Engineer: This site mixes hydrophobic side chains on strands with loops carrying both acidic and basic groups. How does a nanobody cover the first while satisfying the second? The target is pyrimidine/purine nucleoside phosphorylase from Enterobacteriaceae.

The target sequence is: MSELFEFDSTHIFFDGKVVLRDFYQNKTKVTMGFMATGEFKWLADKTERFIILSGCAYFILGDDIFSALKNSEITIPEGTVFTVKVSEPIDYRCYYG

The starting nanobody is: QVQLVESGGGSVQAGGSLRLSCAASGVTSSIRRMGWFRQAPGKQREFVAAIMIGSGRTYYADSVKGRFTITRDNAKNTMYLQMDSLKPEDTAVYYCNAYLYRPGQGLLEYWGQGTQVTVSS

Here is the predicted structure of the unmutated complex.
């Protein structure tokens, strides 16, 4: 039986509208994240792979726009400044690599 | 606050070289990416080059690849853009740019005041 996650760190952005909780799984960093409705600008310090668990958003990478719904998988290359426009609050996992 | 000061702009003949510098001051330890953009009169500002502070990985616009090289000196919080084989099309105001995060806030973006580069045919 799986135990509850223990997070290594919690990061709060945008006046509480975004909460990220980081932990390590098999020495790989994983973020369990929440974004409320809104528009949130990010920089990928490493390549990021988002797996959307719930909600609805658009990921904007320069001229490219990607819809994000449950089970959508979106990869953001390292160095990319991108925007997440959230229409329905999202829960997601993010892997780094 | 972070402040960015560009230097090294000027005039040069086509085929010549210039080296731009961008000195960062203030609370610089949180800077994640530094880079250069440029804007010619009547045109939209465009990306030129960037360097990731953590990994050192560099990125270039296709129009400058192979001619421009971005580097940084962590000890001095200074980023450089070496511009070789300059063309009249490179004439623009060049802006230094930095991205950083602050606790409780998201991604913050800072710009320098710009430095003019003029390439004569």
């Amino acid at each position: 039986m799986s135990e509850l996650f223990e997070f290594d760190s919690t990061h709060i952005f945008f006046d509480g509208k975004v909460v990220l909780r980081d932990f390590y799984q098999n020495k790989t960093k994983v973020t369990m994240g929440f974004m409320a409705t809104g528009e949130f600008k990010w920089l990928a310090d490493k390549t990021e792979r988002f797996i959307i668990l719930s909600g609805c958003a658009y990921f904007i990478l320069g001229d490219d726009i990607f819809s994000a719904l449950k089970n959508s998988e979106i990869t953001i290359p390292e160095g990319t400044v991108f925007t997440v426009k959230v229409s329905e609050p999202i829960d997601y996992r993010c892997y780094y690599g | 606050q972070v402040q960015l000061v560009e230097s090294g702009g000027g005039s040069v003949q086509a085929g010549g070289s210039l080296r731009l510098s961008c000195a960062a001051s203030g609370v610089t330890s949180s800077i994640r990416r530094m880079g250069w953009f440029r804007q010619a009169p009547g045109k939209q500002r465009e990306f030129v080059a960037a360097i990731m502070i953590g990994s050192g990985r560099t990125y270039y616009a296709d129009s400058v690849k192979g001619r421009f090289t971005i580097t940084r000196d962590n000890a001095k919080n200074t980023m450089y853009l070496q511009m070789d084989s300059l063309k009249p099309e490179d004439t623009a105001v060049y802006y230094c740019n930095a991205y950083l995060y602050r606790p409780g806030q998201g991604l913050l973006e800072y710009w320098g005041q710009g430095t003019q580069v003029t390439v004569s045919s």

Analyst: Every structure and binding effect here is inferred by computation, and none is measured. Numbering runs sequentially along each chain, without an antibody scheme. In the starting model, the binder's CDR1 meets target L43 and D45, CDR2 reaches E78 and G79, and CDR3 spans F13 to D15, K41 to L43, and V81. Mutations are always in the binder, and each variant is compared with its parent, the best design so far.

Engineer: Does G106Y make the binder bind the target better?

Analyst: No, it is predicted to bind worse. G106 in CDR3 only grazes target F13 and F14. Tyrosine packs against F14 and D15 and hydrogen bonds to D15, while binder Q105 settles on F13. But binder G104 loses its backbone hydrogen bond to D15, which may matter more than the additions. The parent stays.

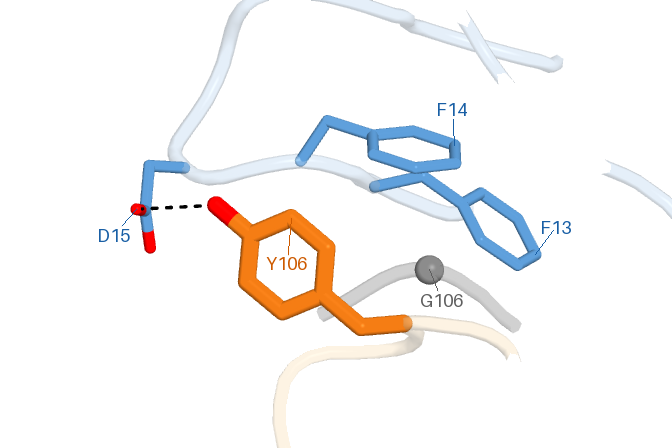
G106Y beside target F13, F14 and D15, with the old side chain gray, the new one orange and target residues blue. In every panel, a dashed line is a polar contact in that particular model; only those that persist from model to model count as bonds in the text.

Engineer: Is Y59W/Y99D bad news for binding?

Analyst: Yes, predicted binding suffers badly, and the variant is dropped. In the parent, Y59 in CDR2 hydrogen bonds to the target's E78 backbone and rests on G79, while Y99 in CDR3 covers V81. The variant has no reliable bound structure. Tryptophan may be too bulky, or aspartate unsuited to a hydrophobic neighbor, but their effects can't be separated.

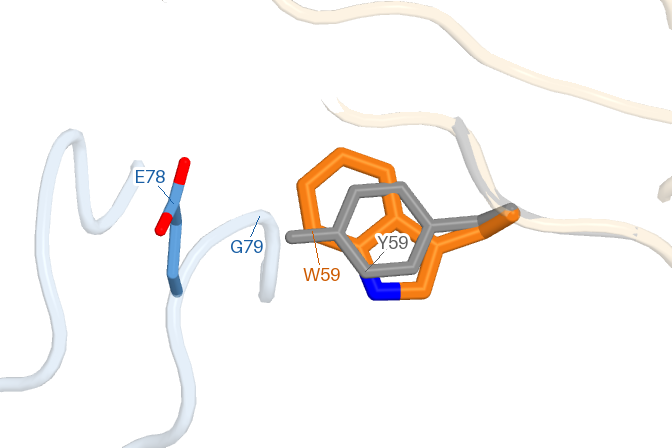
Y59W near target E78 and G79, with the variant laid onto the parent's pose.

Engineer: Is R32K/M52I likely to strengthen binding?

Analyst: No, it probably weakens it greatly, so the parent stands. R32 in CDR1 lies on target L43 and forms a salt bridge with D45. M52 in CDR2 contacts L43, D45 and G79. Lysine keeps the charge and isoleucine stays hydrophobic, yet the model can't place this variant with confidence or say which mutation is responsible.

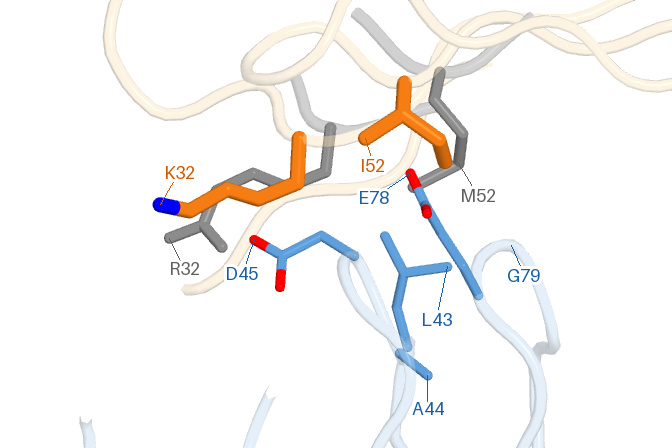
R32K/M52I with target L43, A44, D45, E78 and G79.

Engineer: Does G106K/L107V leave binding intact?

Analyst: No, it is expected to impair binding severely, and neither mutation is kept. G106 has little contact, but L107 lies across target K41, W42 and L43. With no dependable pose, I can only suggest that the shorter valine underfills that surface or that lysine disturbs CDR3.

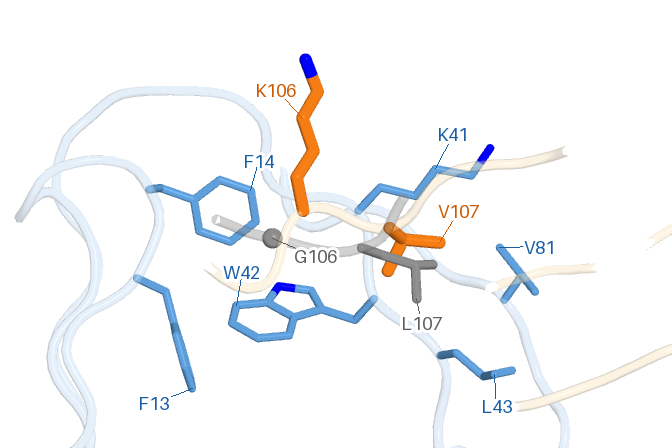
G106K/L107V with target F13, F14, K41, W42, L43 and V81.

Engineer: Does R32K/Q105V improve binding, or is it a liability?

Analyst: It improves predicted binding and becomes the parent. K32 keeps the salt bridge to target D45, although it and binder M52 both come off L43. Where Q105 merely brushed target F13 and F14, V105 makes a backbone hydrogen bond with F14. Valine favors an extended backbone, which may encourage that pairing, but the credit belongs to the two mutations jointly.

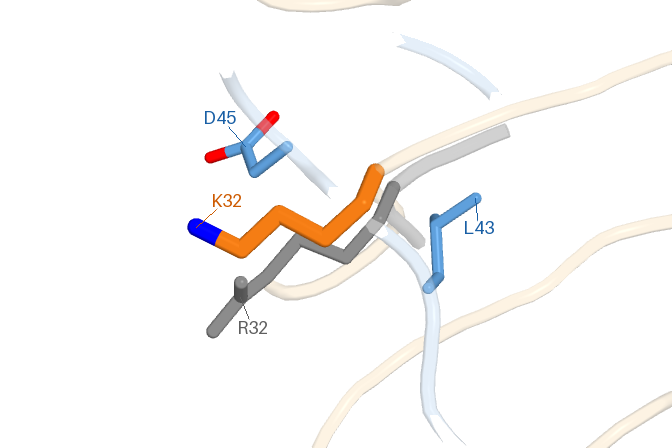
R32K beside target L43 and D45.

Engineer: What's the likely effect of V105Y/L107Q?

Analyst: Likely a large loss in binding, so the parent is unchanged. The mutations alter the residue paired with target F14 and put a polar amide where leucine covers K41, W42 and L43. No trustworthy complex emerges. Both variants replacing L107 fare badly, which suggests the leucine matters, though each carries a second mutation.

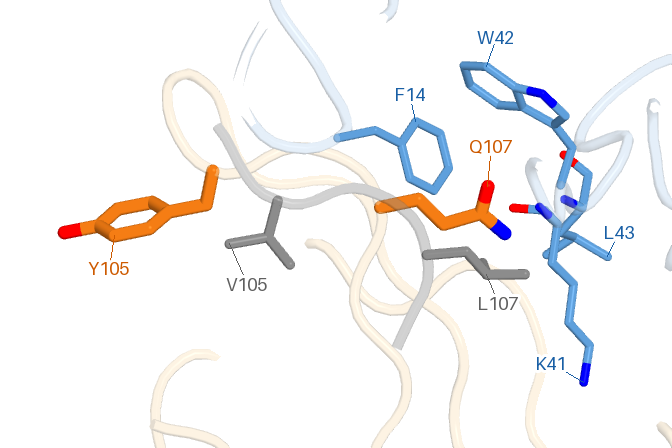
V105Y/L107Q with target F14, K41, W42 and L43.

Engineer: Does S55R/V105I make it bind better?

Analyst: No, modelled binding is worse, and the pair is discarded. In CDR2, S55's hydrogen bond to target E78 becomes a salt bridge, with the arginine also close to the positive K46. I105 keeps the backbone bond to F14. Elsewhere, binder K32 loses its bridge to D45 and M52 its contact with E78. The new ion pair may not repay that repulsion and rearrangement.

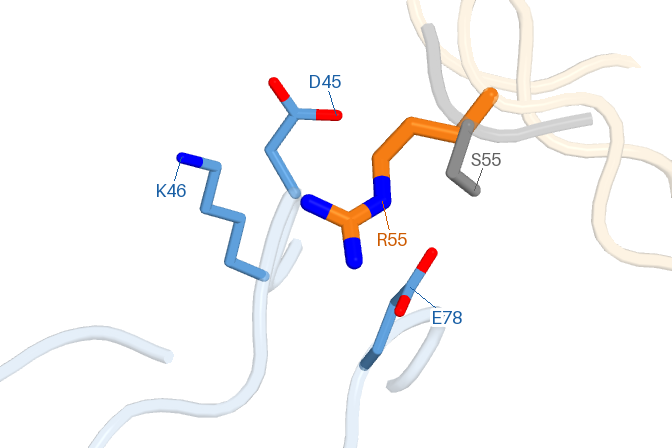
S55R near target D45, K46 and E78.

Engineer: Is Y101E bad news for binding?

Analyst: Yes, the prediction is much worse, so Y101 stays. This CDR3 tyrosine packs against target W42 and L43 and hydrogen bonds to the L43 backbone. Glutamate gives up all of that and brings a negative charge near D45. Binder K32 and M52 regain L43, while M52 leaves E78. Lost aromatic packing and charge repulsion are plausible causes.

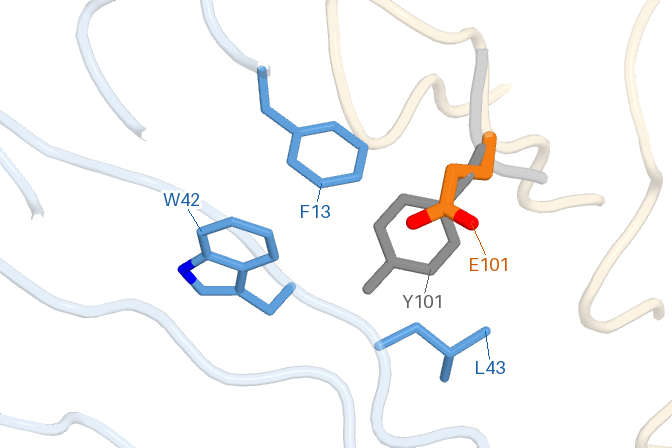
Y101E with target F13, W42 and L43.

Engineer: Is M52I alone likely to strengthen binding?

Analyst: No, it probably weakens it sharply, and methionine is retained. M52 touches target D45, E78 and G79, whereas isoleucine misses E78. The binder also loses the salt bridges from K32 to D45 and from E109 to K41, along with Y101's packing on L43. A branch next to the backbone may fit poorly where flexible methionine adapts. That could also explain the R32K/M52I result.

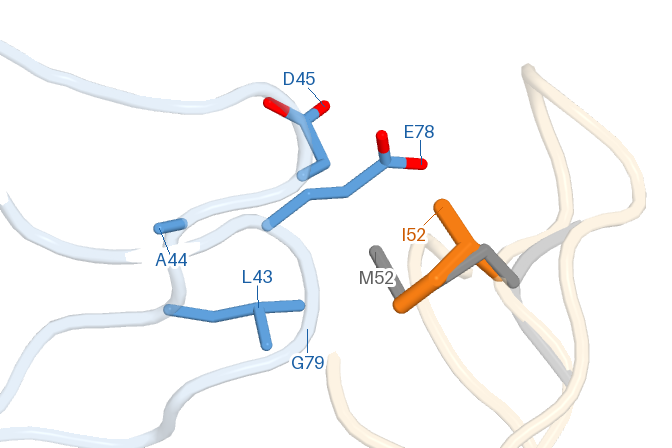
M52I with target L43, A44, D45, E78 and G79.

Engineer: Does G54R/Y59I leave binding intact?

Analyst: Yes, and it is predicted to improve it, giving a new parent. G54 in CDR2 has no stable contact. Arginine bridges to both target D45 and E78, hydrogen bonds to the D45 backbone, and packs along D45 and K46, despite sharing K46's charge. I59 still rests on G79 but lacks tyrosine's bond to the E78 backbone. Binder M52 regains L43, while K32 loses D45 and Y101 stops packing on L43. Reaching both acids may be what offsets the nearby lysine, though R54 isn't tested apart from I59.

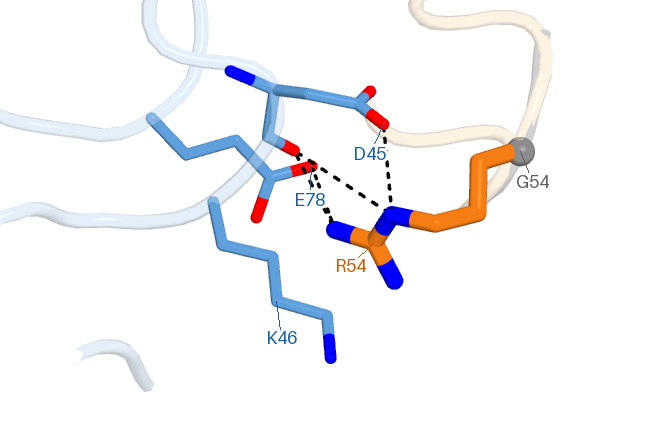
G54R among target D45, K46 and E78.

Engineer: Does G104Y improve binding, or is it a liability?

Analyst: It improves computed binding and is carried forward. In the parent, G104 makes backbone hydrogen bonds with target I12 and D15. Tyrosine keeps both, adds backbone bonding with F14, and packs against I12 and D15. The ring probably buries extra surface while steadying the pairing between the chains.

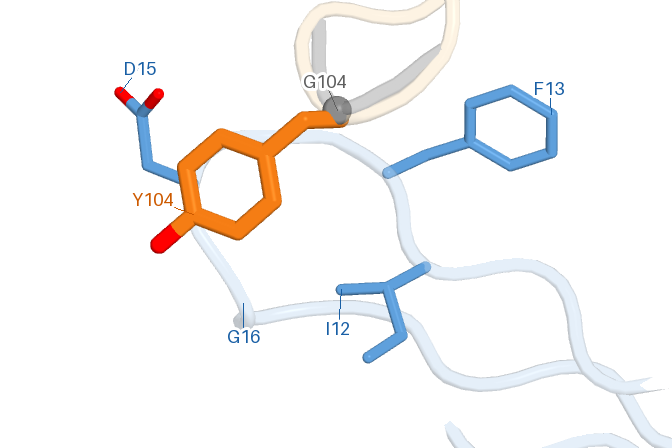
G104Y with target I12, F13, D15 and G16.

Engineer: What's the likely effect of Y104K/V105D?

Analyst: Likely a large drop in binding, so the parent holds. K104 keeps only the backbone bond to target F14, losing both bonding and packing at I12 and D15. D105 hardly reaches F14, and binder Y101 comes off F13. Charged side chains seem poorly suited to this stretch, and the lysine finds no salt bridge with D15.

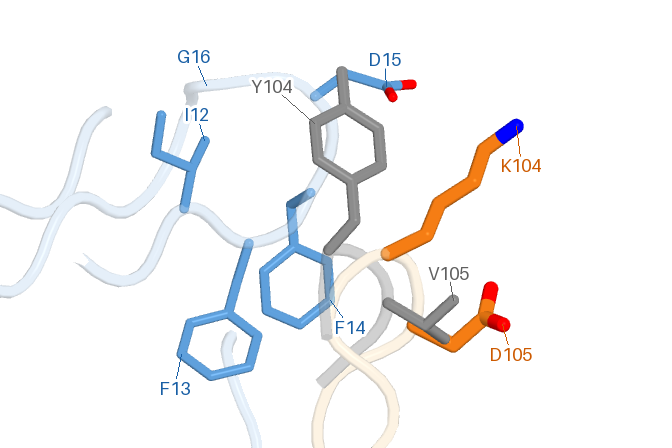
Y104K/V105D with target I12, F13, F14, D15 and G16.

Engineer: Does M52L/R54L make it bind better?

Analyst: No, it is expected to bind worse and isn't kept. L52 holds target E78 and G79 but loses L43 and D45. L54 just skims D45, with none of arginine's salt bridges or hydrogen bonding. Leucine can't pair with the acids at 54 and may lack methionine's reach at 52.

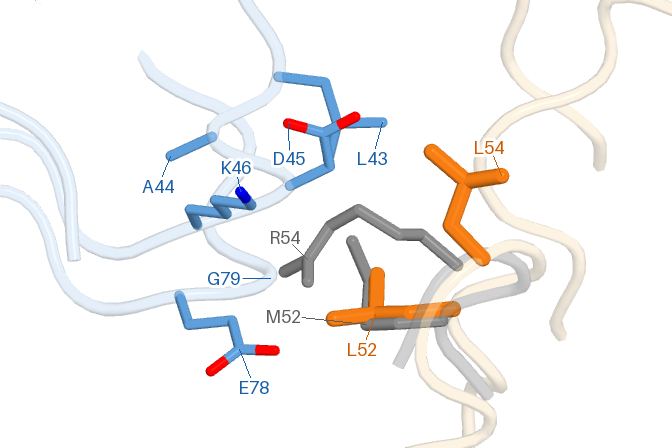
M52L/R54L with target L43, A44, D45, K46, E78 and G79.

Engineer: Is R54P/I59T bad news for binding?

Analyst: Yes, predicted binding suffers heavily, and the parent remains. Neither new residue holds a contact, so R54's network with target D45, K46 and E78 disappears along with I59's packing on G79. Proline may also constrain CDR2 unfavorably.

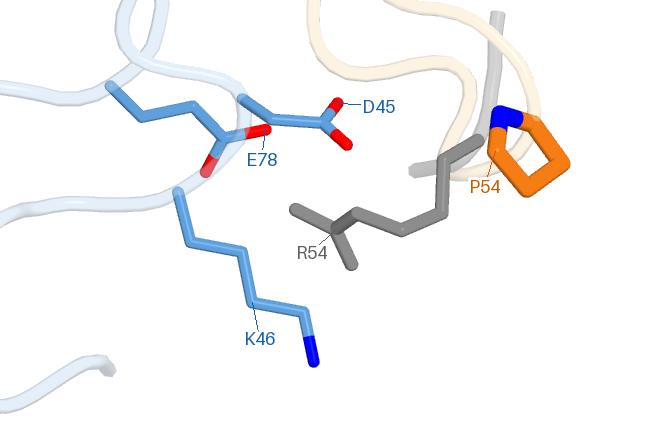
R54P near target D45, K46 and E78.

Engineer: Is R54Q/V105G likely to strengthen binding?

Analyst: No, it probably weakens it greatly, so it is set aside. Glutamine is polar but neutral, and makes no lasting contact in arginine's place. G105 loses the backbone bond to target F14, binder Y104 lets go of I12, and Y101 shifts from F13 to L43. Glycine may loosen CDR3 just as CDR2 loses its grip on the acids.

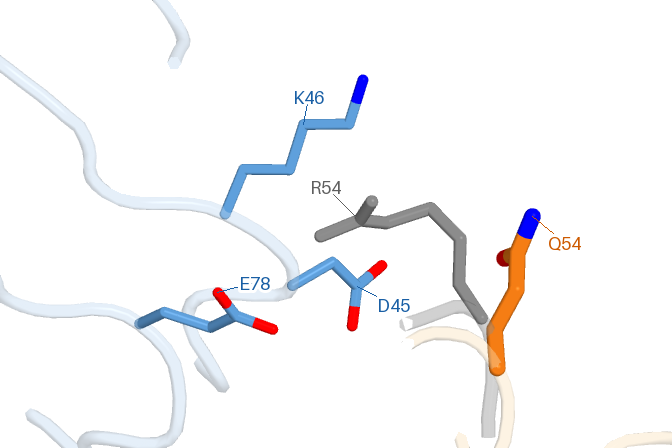
R54Q near target D45, K46 and E78.

Engineer: Does I59G/P103L leave binding intact?

Analyst: No, it impairs modelled binding and is not adopted. Glycine gives up I59's contact with target G79. P103 in CDR3 only brushes I12 and F13, and leucine adds just a glancing touch on H11, while binder Y104 loses its packing on D15. Proline may help hold the loop's shape, but either mutation could account for the loss.

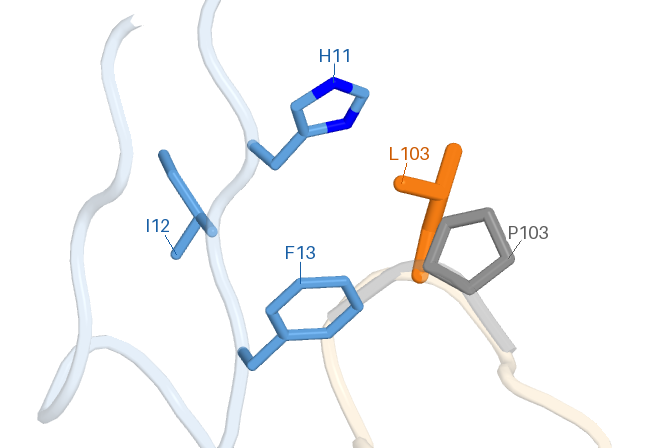
P103L beside target H11, I12 and F13.

Engineer: Which design comes out best overall?

Analyst: The one carrying R32K/G54R/Y59I/G104Y/Q105V. It has a confidently modelled interface and is predicted to bind far better than the start.

Its sequence is: QVQLVESGGGSVQAGGSLRLSCAASGVTSSIKRMGWFRQAPGKQREFVAAIMIRSGRTIYADSVKGRFTITRDNAKNTMYLQMDSLKPEDTAVYYCNAYLYRPYVGLLEYWGQGTQVTVSS

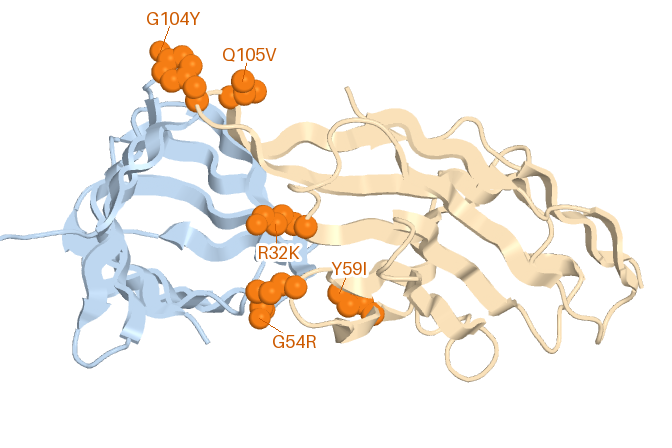
The final complex, with the target pale blue, the binder pale orange and side chains that differ from the start as orange spheres.

Engineer: So what does this target want from a binder?

Analyst: The predictions favor backbone pairing with target I12, F14 and D15, supported by an aromatic side chain at binder position 104 and valine at 105. They favor hydrophobic cover nearby, with binder Y101 on F13 and W42, L107 across K41 to L43, and Y99 on V81. At the acidic D45 and E78, they favor arginine at binder position 54, flexible methionine at 52 and serine at 55, with I59 resting on G79. Binder R33 on L43 and G79, R57 on E78 and E109 paired with K41 complete the interface, though none is varied here.

The clearest things to avoid are isoleucine at 52, glutamate at 101 and tyrosine at 106. Paired mutations also argue against charges at 104 and 105 and against replacing R54 or L107. An added contact is no guarantee of a predicted gain when it disturbs those already in place.